# Mutating a minibinder against a Pseudoalteromonas tetratricopeptide repeat protein

The target was a tetratricopeptide repeat protein from Pseudoalteromonas.

Target sequence, possibly a single domain: MNDLGYALLGEEKNAAAIAAFELNVGAFPGSANGLDSLAEALIADNQLKRAKAILKQAMLLDPNLESAKKQLASLETPVSTKNSL

Starting minibinder: SFIAEARRVGREPPERAEEAWNRLVRIAARELDRLSRDPGARPAIRRRARELLDELEELKRRNGRDEAWVERPEVRARLVSIFVRLLVLLAA

Predicted structure:
Amino acid sequence: MNDLGYALLGEEKNAAAIAAFELNVGAFPGSANGLDSLAEALIADNQLKRAKAILKQAMLLDPNLESAKKQLASLETPVSTKNSL
Amino acid sequence: SFIAEARRVGREPPERAEEAWNRLVRIAARELDRLSRDPGARPAIRRRARELLDELEELKRRNGRDEAWVERPEVRARLVSIFVRLLVLLAA
């Protein structure tokens, strides 16, 4: 895992953390763990649609990655906000 | 800016990845040089930026004999390490 990316997340520097994890995915596009970390940063930044897409990609690379499966299941729960009103 | 380009590199289609990474290397070198000379930055920050620039330039000298150099796994690992440390300096 990229410890510096997680440190940036802990300091709420989301843009830099996302950039760090994007770099890792760009360098190692076949890494399911890399995609999982990127999705975590995207969720922290409330980019939920993109995080869902990234997690699906991670599961395609490693169907047994439990952290990605759990995160994706969590995002497929209906949000409390409705725009139909 | 370097942060914006770094966020974009993982989203480039494979046929543009080489160009995107080489562009990012050039942008990183420019940012590190600027930061290493910034009188408003703390001396430790200027020193770290200079050290990172030296690392980047050495990596380029040893590996950049062809434009696909950025695709080698050991080069990718070194570039990501340098770039993430630059992100930390810029976020400080």

Every structure here was predicted, and every binding outcome was computed rather than measured.

## Round 1: R11S+A91L

Binder R11, in helix 1, lay against the like-charged target R50, while A91, in helix 5, touched target K13 and made a backbone hydrogen bond to it. Mutating both reduced predicted binding. S11 had no steady contact, L91 traded K13 for target A16, and binder R7 gained a salt bridge to target E22. Either mutation could have been responsible.

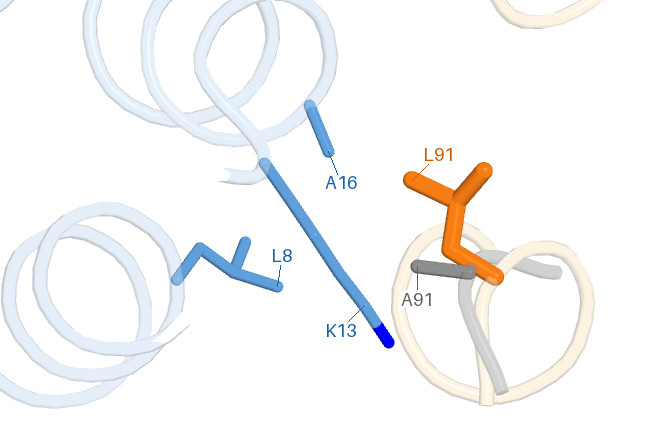
A91L near target L8, K13 and A16, with the old side chain gray, the new one orange and target residues blue. Dashes in these pictures mark polar contacts in a single prediction; the text follows the consensus of the predictions, so the two can differ.

## Round 2: A91L

Leucine alone replaced the alanine beside target K13. The variant was inferior by the score to the incumbent, still the starting design. L91 touched target K13 and A16, but the hydrogen bond disappeared and binder V88 lost target L8. The added bulk probably disturbed this end of the helix.

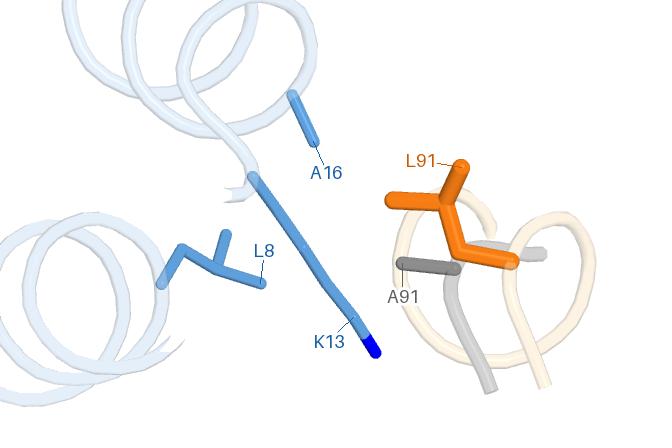
A91L with target L8, K13 and A16.

## Round 3: R85D+L87V

In helix 5, R85 grazed target L4, and L87 rested on target A19 and A20. This pair of mutations was expected to reduce affinity. D85 stayed marginal, V87 touched target A16 instead, binder R7 gained target A15, and binder V88 lost target L8. Valine may have been too short to cover A19 and A20, though its effect was not isolated.

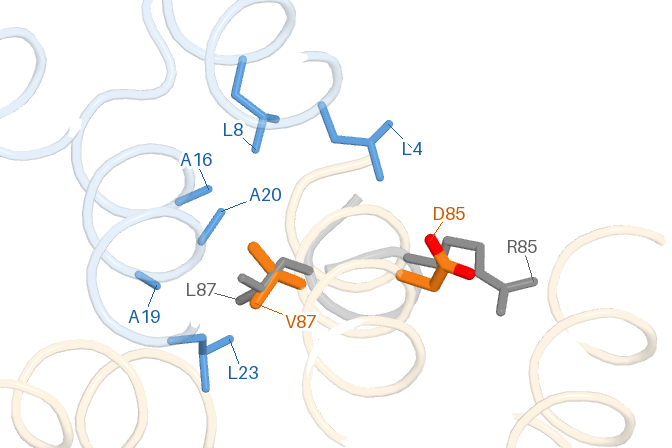
R85D+L87V with target L4, A16, A19 and A20.

## Round 4: L87D

Aspartate replaced the leucine covering target A19 and A20. Predicted binding was greatly reduced, and the complex could not be modelled reliably. Burying a carboxylate against alanine methyl groups likely cost hydration without providing a polar partner.

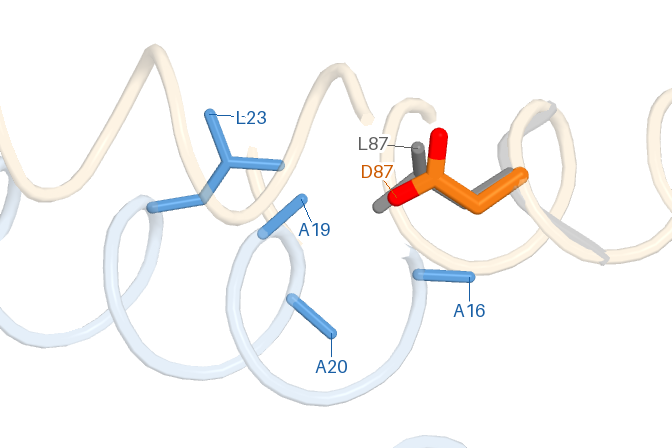
L87D laid onto the incumbent's pose, with target A16, A19, A20 and L23.

## Round 5: R11K+A91G

These mutations kept a positive charge at the position beside target R50 and removed the methyl group beside target K13. The incumbent remained superior by the score. K11 still sat near R50's like charge but no longer packed against it, and G91 had no lasting contact. Glycine may have loosened the helix end, although lysine could also have contributed.

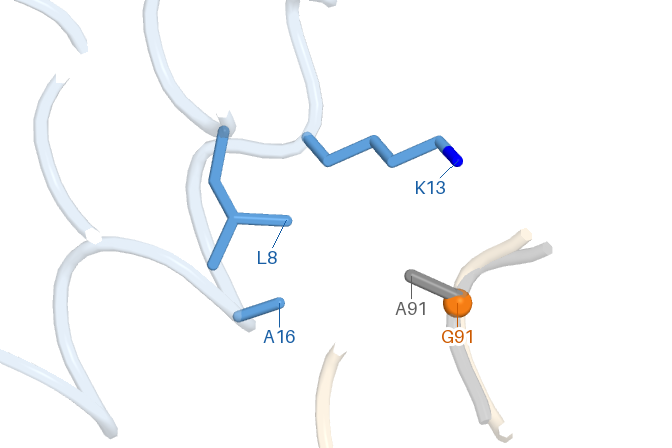
A91G with target L8, K13 and A16.

## Round 6: A91R

A long, charged arginine replaced the alanine at target K13. Predicted binding was reduced. R91 reached target L8 and formed a salt bridge with target E11, and binder I3 gained target A15. However, the K13 contacts vanished and binder V88 lost L8. Every replacement of A91 had lost the backbone hydrogen bond, suggesting that alanine best supported that geometry.

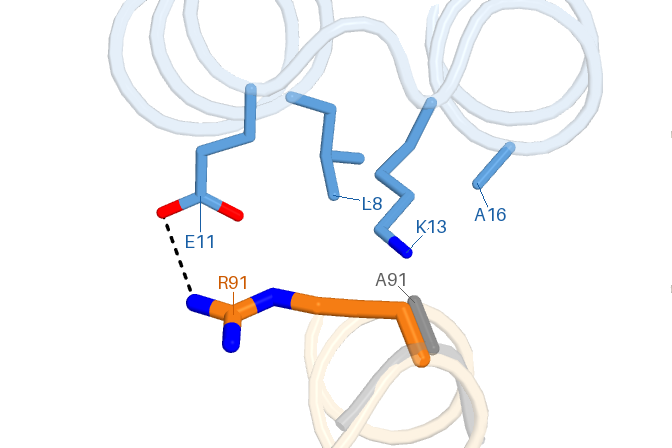
A91R with target L8, E11, K13 and A16.

## Round 7: I3E

I3, early in helix 1, only brushed target A15 and A19. Glutamate there improved predicted binding, and this variant became the incumbent. E3 lay against target A15 and A16 without a salt bridge. Its methylene groups may have supplied packing while its charged tip stayed in water.

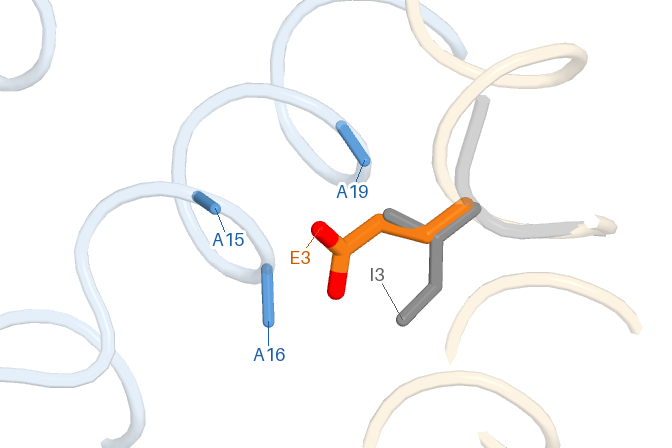
I3E with target A15, A16 and A19.

## Round 8: V84M

V84, in helix 5, sat against target L4 and A20. The methionine variant was inferior by the score. M84 touched the same residues, so the contacts did not explain the difference. A compact valine may simply have fitted better than a long, flexible chain.

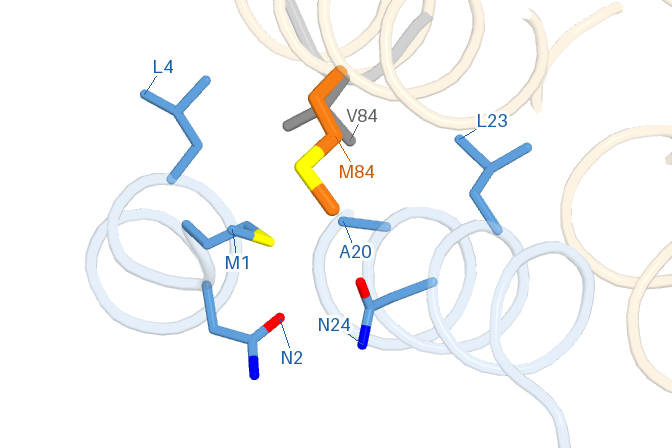
V84M with target M1, L4, A20 and L23.

## Round 9: V88M

One helical turn along, V88 touched target L4 and L8 in the incumbent. Methionine here was expected to reduce affinity sharply. M88 kept L8 but lost L4, suggesting that valine's short, branched shape was better at engaging both leucines.

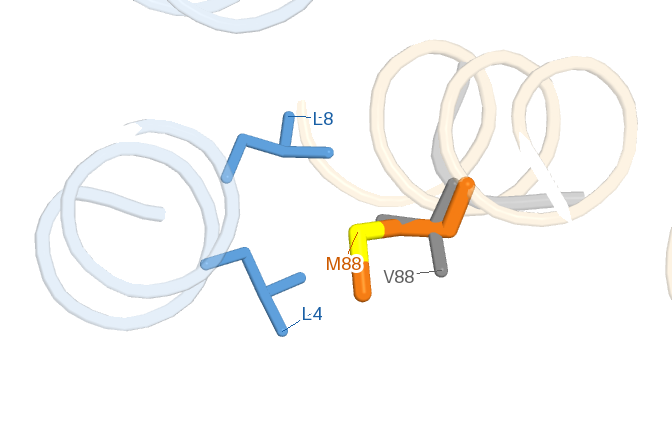
V88M with target L4 and L8.

## Round 10: A92G

The binder's terminal A92 made only glancing contact with target K13. With glycine, predicted binding was essentially unchanged, and the incumbent stayed. G92 was equally peripheral, so the methyl group probably contributed little.

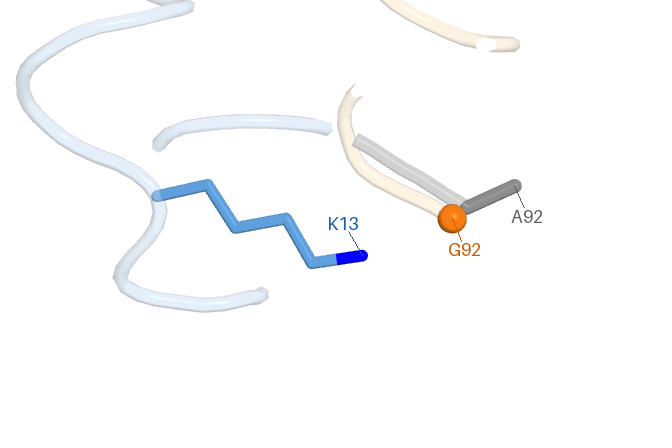
A92G with target K13.

## Round 11: R76K

R76, in helix 5, leaned on target A27. The lysine variant was superior by the score and became the incumbent, carrying I3E+R76K. K76 still touched A27, while binder E3 lost target A16. These contacts offered no clear reason for the gain.

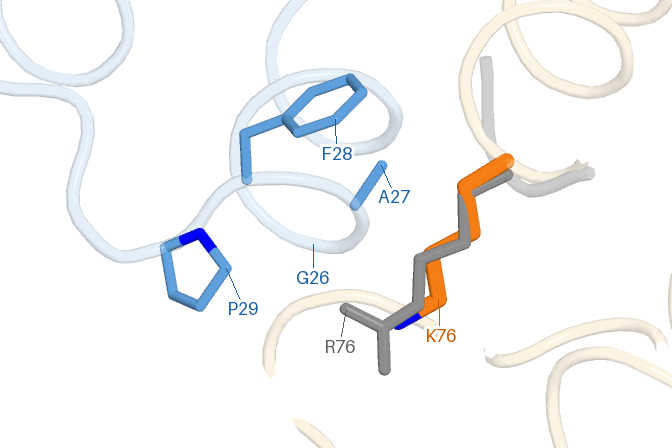
R76K with target G26, A27, F28 and P29.

## Round 12: G10A+E18P

G10, in helix 1, skimmed target E22 and G26, whereas E18, in helix 2, had no consistent target contact. Together the mutations greatly improved predicted binding, and both were carried forward.

A10 settled against target E22 and L23, while P18 stayed off the interface. Binder R11 left target R50. Binder R7 gained packing and a salt bridge with E22, though it also approached R50's positive charge. Alanine plausibly filled a gap and steadied helix 1, but proline might have helped by restricting the backbone, and neither was tested alone.

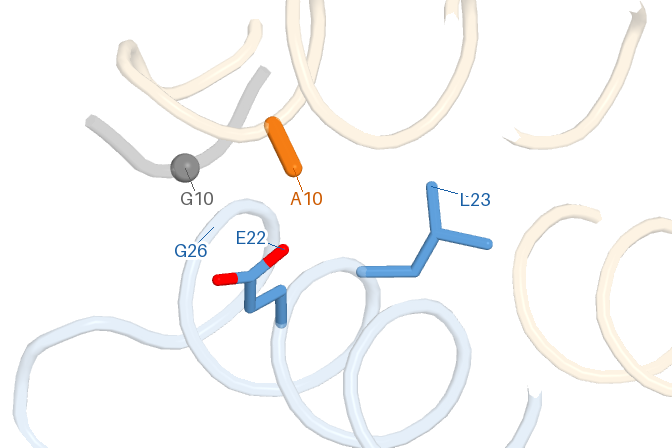
G10A with target E22, L23 and G26.

## Round 13: K76T

In the new incumbent, K76 touched target A27 and F28 and hydrogen-bonded to the A27 backbone. Threonine reduced predicted binding. T76 kept both packing partners but lost the bond, probably for lack of reach. Elsewhere, binder A77 gained target F28, and binder W21 lost target G26.

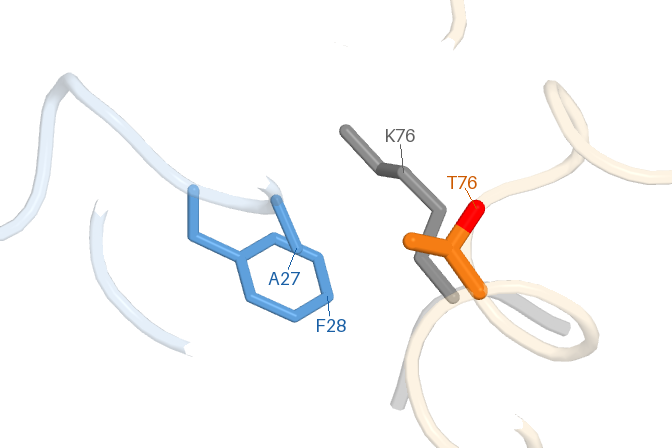
K76T with target A27 and F28.

## Round 14: V80Y

V80, in helix 5, nestled against target L23 and N24. The tyrosine variant was far inferior by the score. No trustworthy arrangement of the complex emerged, so its contacts could not be read. The aromatic ring was probably too large for the space between the helices.

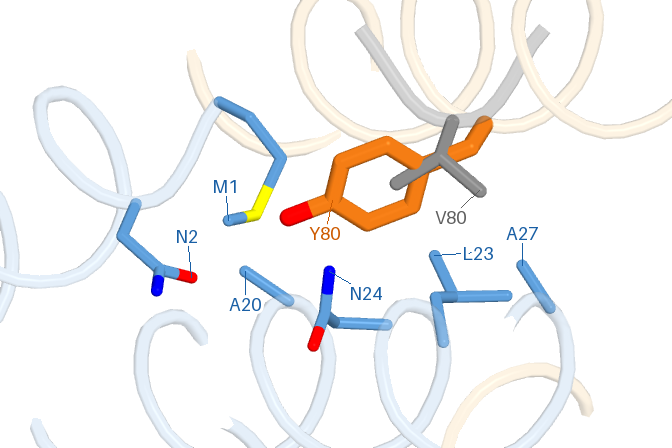
V80Y with target A20, L23, N24 and A27.

## Round 15: L87Q

Neutral, polar glutamine replaced the leucine on target A19 and A20. This was expected to reduce affinity substantially. Q87 hardly reached target A19, A20 or L23, and binder E3, A6 and R7 lost their packing on target A15, L23 and A19, respectively. Alongside the valine and aspartate variants, this suggested a need for both leucine's length and its hydrophobicity.

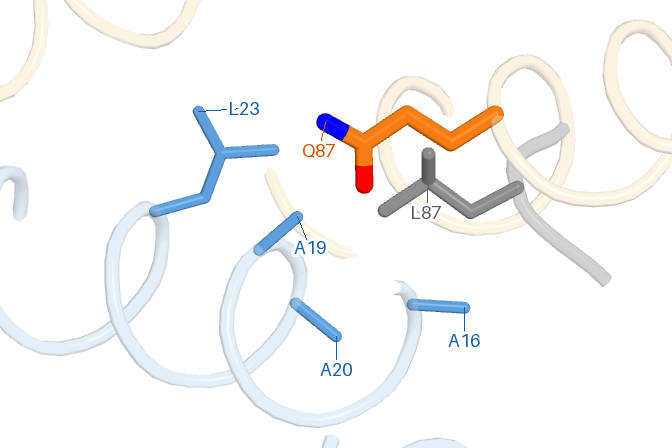
L87Q with target A16, A19, A20 and L23.

## Round 16: R7N+A92Q

Binder R7 lay on target A19 and E22, forming a salt bridge with E22 near target R50, while binder A92 grazed target K13. Predicted binding was greatly reduced by the two mutations.

N7 retained only A19, and Q92 remained marginal. Binder A10 lost target L23, binder K76 lost its hydrogen bond and target F28, and binder R11 returned toward R50. A hydrogen bond from binder E3 to the target A16 backbone and packing of binder V9 on L23 did not compensate. Losing the salt bridge was a likely cause, although R7N was not isolated.

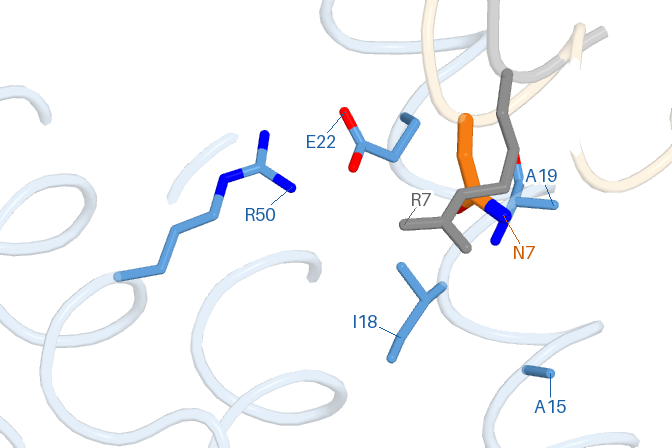
R7N with target A19, E22 and R50.

## The resulting design and what this target wants

The best design carried I3E+G10A+E18P+R76K and was far superior to the start by the score.

Final sequence: SFEAEARRVAREPPERAPEAWNRLVRIAARELDRLSRDPGARPAIRRRARELLDELEELKRRNGRDEAWVERPEVKARLVSIFVRLLVLLAA

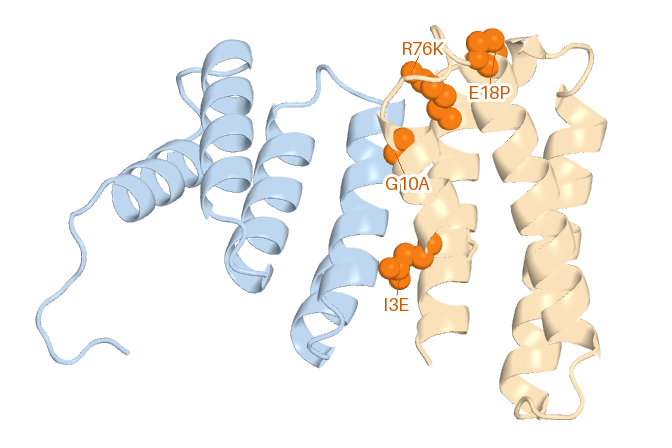
The final complex, with the target pale blue, the binder pale orange and the side chains of I3E+G10A+E18P+R76K as orange spheres.

The predictions favored a closely fitted hydrophobic face on binder helix 5. Compact valines at 80, 84 and 88 covered target M1, L4, L8, A20, L23 and N24, while leucine at 87 covered target A19 and A20. Binder A6, W21 and F83 also gathered around target L23, but were never varied.

Around that core, the favored binder had glutamate at 3 against target A15, arginine at 7 pairing with target E22, lysine at 76 reaching the target A27 backbone, and alanine at 91 preserving the hydrogen bond to target K13. Alanine at 10 and proline at 18 were favored as a pair.

The predictions argued against polar or charged residues at 87, tyrosine at 80, methionine at 84 or 88, and bulky side chains at 91, even when these added contacts.